Substitutions in a minibinder against a Sphingomonadales STAS/SEC14 domain-containing protein

The target is a STAS/SEC14 domain-containing protein from Sphingomonadales, or possibly one domain of it.

Target sequence: MFEITVDHERRLLRIVMHGFWDTEIMTAYSKAVREKLGELQRTVGCGYILINMVDYPIQSKEVAEGHAANLRIVKGRGEARVALVMQSALSKLQAARVAFDTGHSTFHSEAEALAWLFPEPRPPE

Starting binder sequence: SAIKEVIRELAEMLEALLNGKPVSKDAVLDKKEELEELVKTEDDENIKEEARELIVLAKIALN

All structures and binding outcomes described here are computed, not measured.

1. Swapping Glu15 to Ile and Glu53 to Leu is predicted to leave a far weaker binder than the reference (the best design so far, here the starting one). Glu15, in helix 1, hydrogen-bonds to target Ser88 and the backbone of Ala89 and Leu90. Glu53, in helix 3, hydrogen-bonds to target Gln94 and forms a salt bridge with Arg97. Hydrocarbon side chains can do none of this, which may be why the variant cannot be placed reliably on the target.

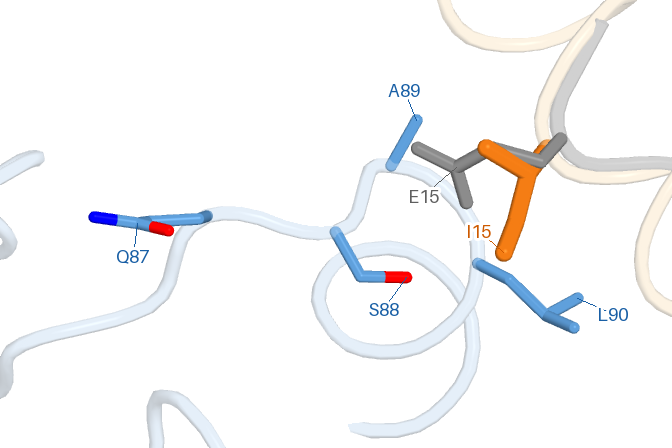
Glu15 to Ile, overlaid on the earlier pose near target Ser88, Ala89 and Leu90, with the old side chain gray, the new one orange and target residues blue. Throughout, dashed lines are the polar contacts of just the one model drawn; some don't hold up in repeat predictions, and the text doesn't count them.

2. With Ala11 to Gln and Glu50 to Val, the predicted grip is tighter than before. Ala11 only grazes target Leu90, whereas Gln11 packs against Leu90 and Ile58 and hydrogen-bonds to the Ile58 backbone. Val50 keeps the contact with target Phe20 and adds Gln59 and Ser60. Binder Asn46 gains a hydrogen bond to the target Trp21 backbone, while Glu53 loses its salt bridge. Either substitution could supply the gain, and both enter the reference.

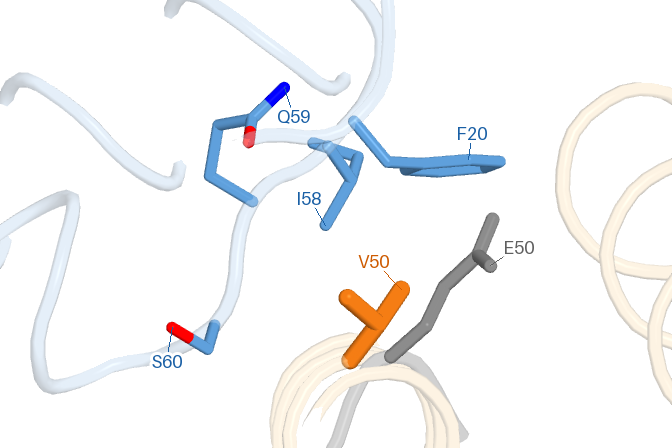
Glu50 to Val beside target Phe20, Ile58, Gln59 and Ser60.

3. Changing Glu15 to Asp and Val50 to Phe seems to hurt predicted binding badly. Asp15 preserves the hydrogen bonds of Glu15, with less packing. Phe50 still meets target Phe20 and Gln59 but trades Ser60 for Ile58, and binder Gln11 and Asn46 lose their bonds to the target backbone. The bulky ring may be displacing its neighbours.

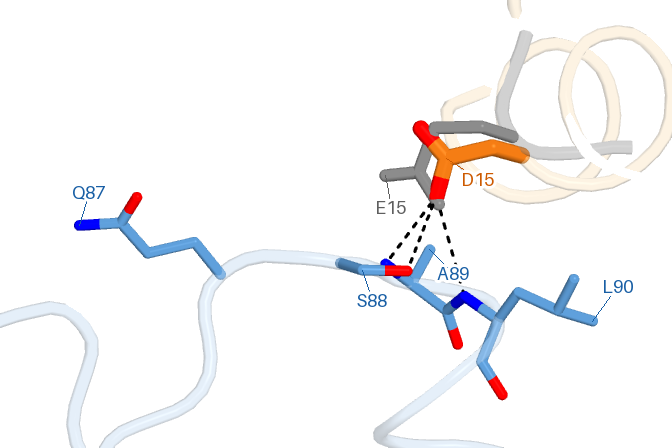
Glu15 to Asp beside target Gln87, Ser88, Ala89 and Leu90.

4. It seems that Glu15 to Asp and Glu49 to Asp, placed together in the reference, favor predicted binding. The shorter carboxylate at 15 still bonds to target Ser88 and the Ala89 and Leu90 backbone, a suitable site for an acid at the start of a helix. Position 49 only brushes target Ser60 in either form, and binder Lys4 gains contact with target Phe20. Both substitutions are kept. Their shares are unknown, but the result points to Phe50 as the liability in design 3.

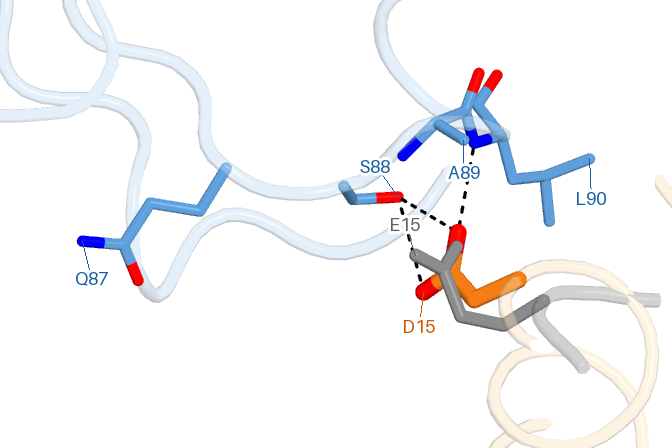
Glu15 to Asp near target Ser88, Ala89 and Leu90.

5. The next design carries Lys4 to Leu and Glu53 to Asp, and is predicted to bind far more weakly than the reference. Leu4 lies against target Phe20 as Lys4 does. Asp53 exchanges packing on target Ser60 and Lys61 for a salt bridge with Lys61, while binder Leu57 parts from target Ile58 and Leu93 and Asn46 loses its backbone bond. The new charge pair apparently cannot make up for these losses.

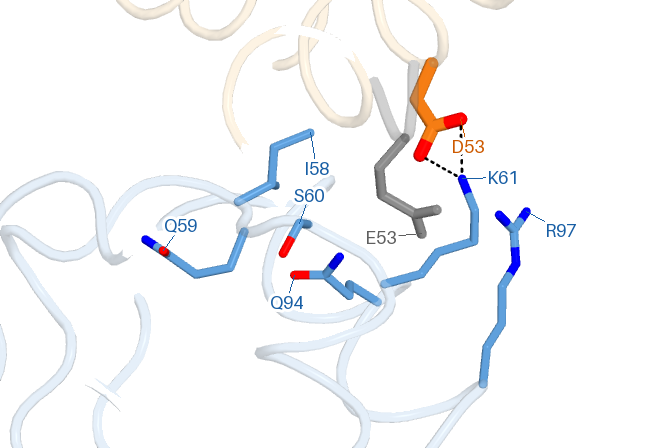
Glu53 to Asp among target Ser60, Lys61, Gln94 and Arg97.

6. Swapping Asn46 to Thr and Glu53 to Leu is expected to leave a much weaker binder. In the reference, Asn46 bonds to the target Trp21 backbone and rests on Asp22, while Glu53 lies along target Ser60 and Lys61. The variant has no dependable pose, so its contacts cannot be read. Leu53 is shared with design 1 and comes under suspicion.

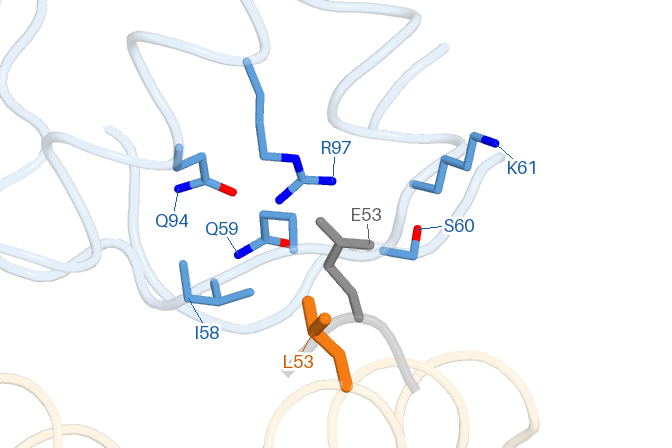
Glu53 to Leu among target Ser60, Lys61, Gln94 and Arg97.

7. With Glu5 to Arg and Glu53 to Trp, the modelled grip is about as tight as before. Position 5 makes no lasting contact, and Trp53 only skims target Ile58 and Arg97. Binder Asn46, Val50 and Leu57 lose contacts, but binder Arg8 now packs on target Phe20 and Pro57 and forms a salt bridge with Asp55, which may compensate. The reference stands.

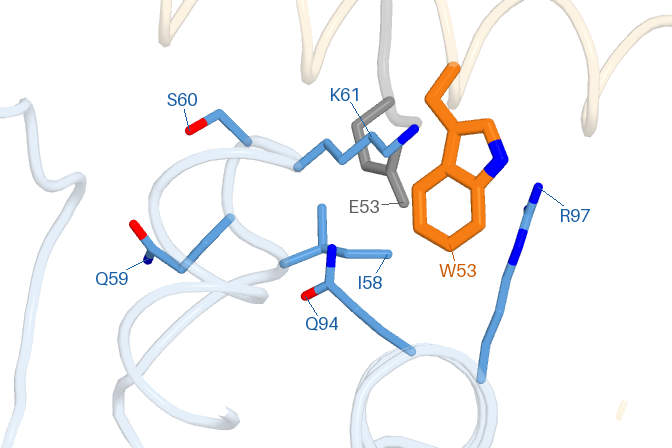
Glu53 to Trp near target Ile58, Lys61 and Arg97.

8. The Glu5 to Arg change alone seems to do essentially nothing to predicted binding, and is not kept. Neither side chain engages the target steadily, which would explain why reversing the charge is tolerated. It follows that Trp53 is probably close to neutral in design 7.

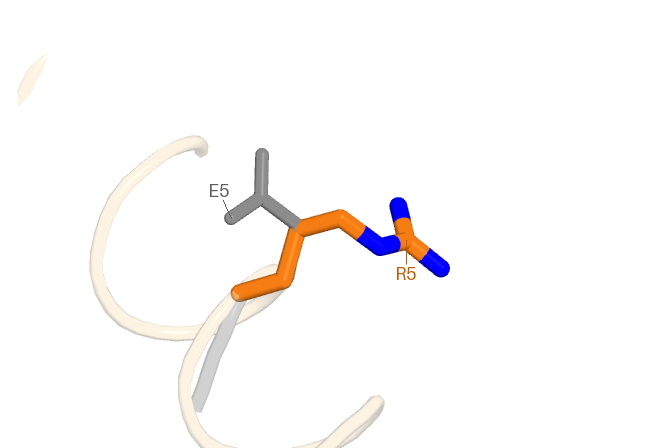
Glu5 to Arg, with no target residue near enough to be drawn.

9. It seems that Asn46 to Tyr is unfavorable to predicted binding. Tyrosine still packs on target Asp22 but gives up the hydrogen bond to the Trp21 backbone. As this is the only substitution, it suggests that a short amide suits this loop better than a large ring.

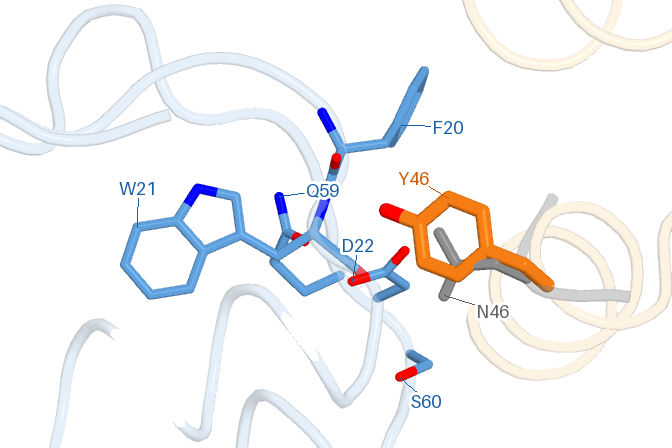
Asn46 to Tyr beside target Phe20, Trp21 and Asp22.

10. Evaluated next are Ile7 to Val and Asn19 to Ser, which give a binder predicted to hold about as strongly as the reference. Val7 still reaches target Phe20, although binder Lys4 no longer does, and position 19 remains on the fringe of target Ala89. Trimming these helix 1 side chains appears to cost little, and neither change is retained.

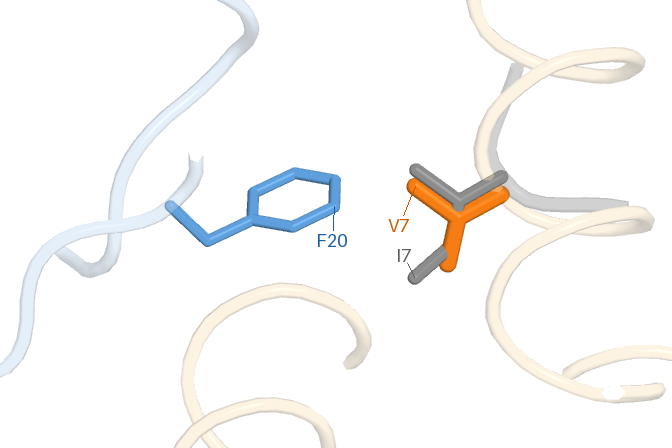
Ile7 to Val beside target Phe20.

11. Swapping Lys4 to Glu and Glu53 to Leu is predicted to weaken the binder greatly. Glu4 keeps the contact with target Phe20, but Leu53 leaves target Ser60 and Lys61 for Ile58. Binder Gln11 loses target Leu90, Val50 loses Phe20, and Asn46 loses its backbone bond. Leu53 has now accompanied three large declines, though never alone. Since Trp is tolerated here, losing the charge is not a sufficient explanation.

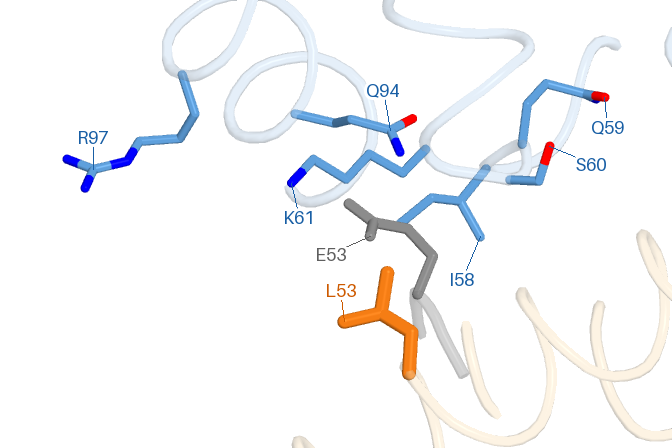
Glu53 to Leu near target Ile58, Ser60 and Lys61.

12. With Asp49 to Thr and Ile60 to Asp, the predicted grip is much looser. Thr49 settles against target Ser60, and Asp60 replaces packing on target Arg97 with a salt bridge. Meanwhile binder Leu57 loses target Leu93 and Gln94. A charge at the edge of this hydrophobic patch plausibly disturbs it, although Thr49 may also contribute.

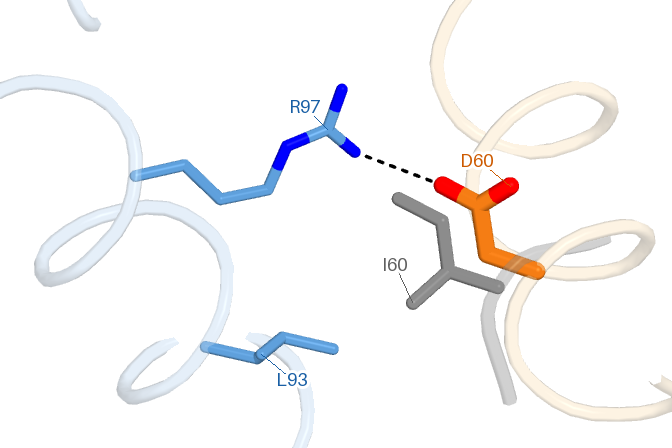
Ile60 to Asp beside target Leu93 and Arg97.

13. The Gln11 to Tyr change seems to do severe harm to predicted binding. Tyrosine packs on target Ile58, Ser88 and Leu90 and hydrogen-bonds to Ser88 and Ser91, but lacks the glutamine's bond to the Ile58 backbone. Binder Lys4 and Ile7 also come away from target Phe20. The rigid ring may be levering helix 1 out of position.

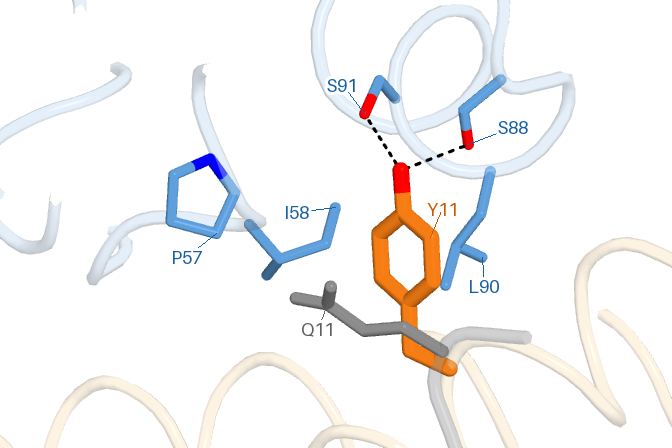
Gln11 to Tyr among target Ile58, Ser88, Leu90 and Ser91.

14. It seems that Glu53 to Arg with Leu57 to Arg is largely inconsequential for predicted binding. Arg53 retains contact with target Lys61. Leu57 packs on target Ile58, Leu90, Leu93 and Gln94, whereas Arg57 keeps only Leu90 and approaches the like-charged Arg97. These contacts do not explain the tolerance, although binder Arg8 again pairs with target Asp55 and may offset the losses. Neither substitution is carried forward.

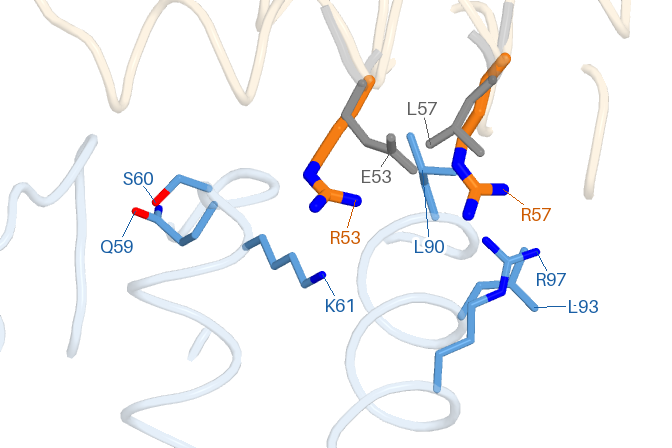
Leu57 to Arg and Glu53 to Arg near target Lys61, Leu90, Leu93 and Arg97, with the old binder overlaid on the new pose.

15. A design with Leu29 to Ser is predicted to bind about as strongly as the reference, which stays in place. The position lies in helix 2, and neither residue makes sustained contact with the target, so the interface presumably has little to lose.

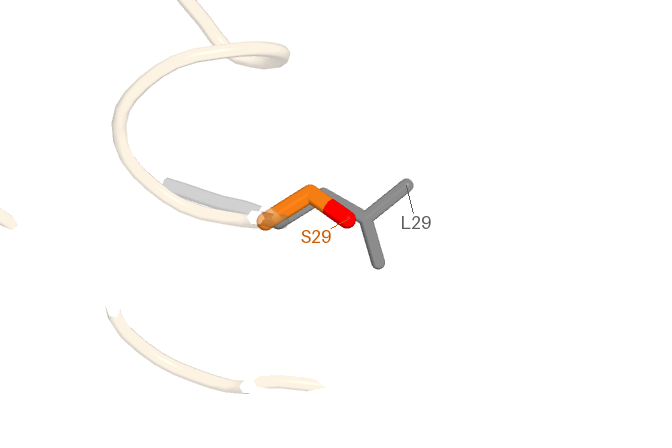
Leu29 to Ser, with no target residue within drawing range.

16. Swapping Val50 to Ser and Leu54 to Lys is expected to leave a weaker binder. Ser50 stays on target Phe20 but loses Gln59 and Ser60, and it bonds to the Ile58 backbone while binder Gln11 ceases to. Lys54 presses on target Ile58 and Leu90, which Leu54 only grazes, and binder Lys4 and Ile7 leave Phe20. Polar groups may be costly in this greasy region, though the two effects cannot be separated.

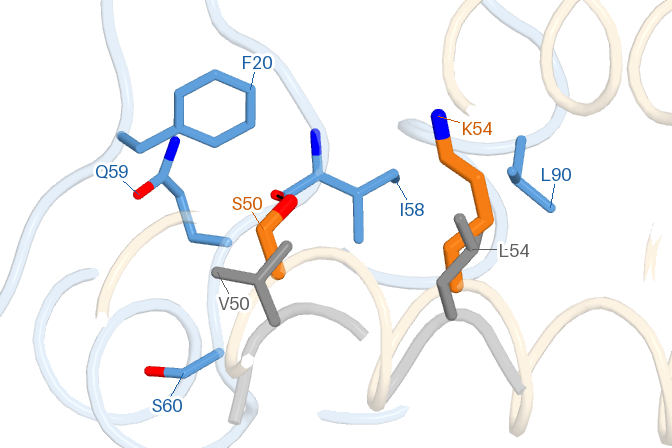
Val50 to Ser and Leu54 to Lys near target Phe20, Ile58 and Leu90.

17. With Ile7 to Leu, the predicted grip is tighter than before. Both isomers pack on target Phe20, but binder Gln11 now adds hydrogen bonds to target Ser88 and Ser91, and Glu53 regains its bond to target Gln94. Leucine branches farther from the backbone and favors helices, so it may seat helix 1 better. The same Gln11 bonds appear in designs 5 and 12, so they alone do not ensure a gain. Leu7 joins the reference.

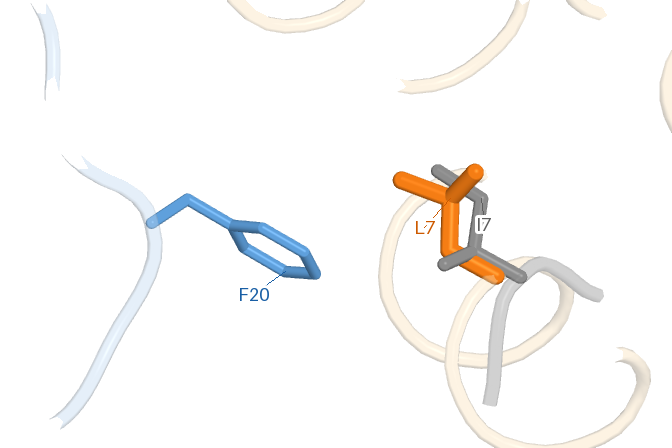
Ile7 to Leu beside target Phe20.

18. Changing Leu18 to Val and Asp43 to Thr seems to do little to predicted binding. The shorter Val18 keeps target Ala89 but loses Leu90, and loop position 43 stays clear of the target. Binder Arg8 gains target Phe20 and Ile60 gains Leu93, while Glu53 loses its bond to Gln94. These shifts may balance out, and the reference is unchanged.

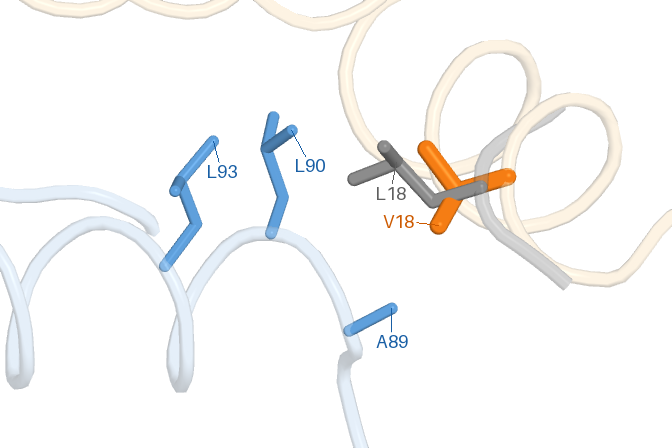
Leu18 to Val beside target Ala89, Leu90 and Leu93.

The best design overall is design 17, which carries Ile7 to Leu, Ala11 to Gln, Glu15 to Asp, Glu49 to Asp and Glu50 to Val. It is predicted to bind far better than the starting design, with a confidently modelled interface.

Final binder sequence: SAIKEVLRELQEMLDALLNGKPVSKDAVLDKKEELEELVKTEDDENIKDVARELIVLAKIALN

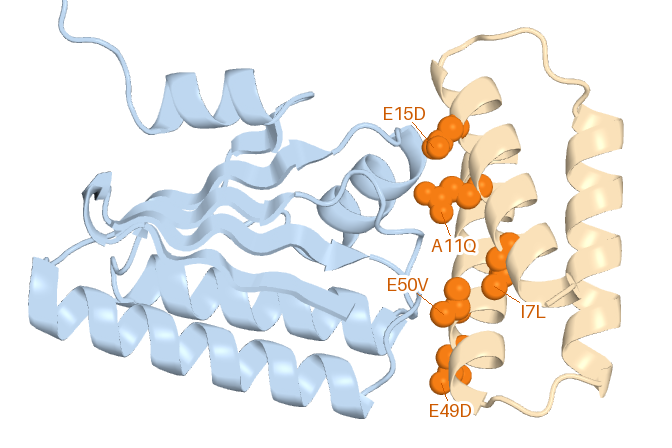
The final complex, with the target pale blue, the binder pale orange and side chains that differ from the start as orange spheres.

The predictions favor a binder that uses helices 1 and 3 to cover two hydrophobic areas of the target. Target Phe20 is best met by moderate aliphatic side chains, Leu at binder position 7 and Val at 50. The patch formed by target Ile58, Leu90 and Leu93 is covered by binder Leu14, Leu18, Leu54 and Leu57, with Ile60 resting on the adjacent target Arg97, although designs with Val18 or Arg57 hold their ground.

Around this packing, the predictions favor compact polar groups that reach the target backbone: binder Gln11 at Ile58, Asp15 at Ala89 and Leu90, and Asn46 at Trp21. Glu suits binder position 53, beside target Lys61 and Gln94, though Trp and Arg are tolerated in the combinations tried. Binder positions 5, 19, 29 and 43 appear permissive.

The clearest thing to avoid is Tyr at binder position 11 or 46. On evidence from paired substitutions, the predictions also disfavor Phe at 50, Leu or Asp at 53, Asp at 60, and Ser50 together with Lys54. A new salt bridge does not appear to repay the loss of hydrophobic packing.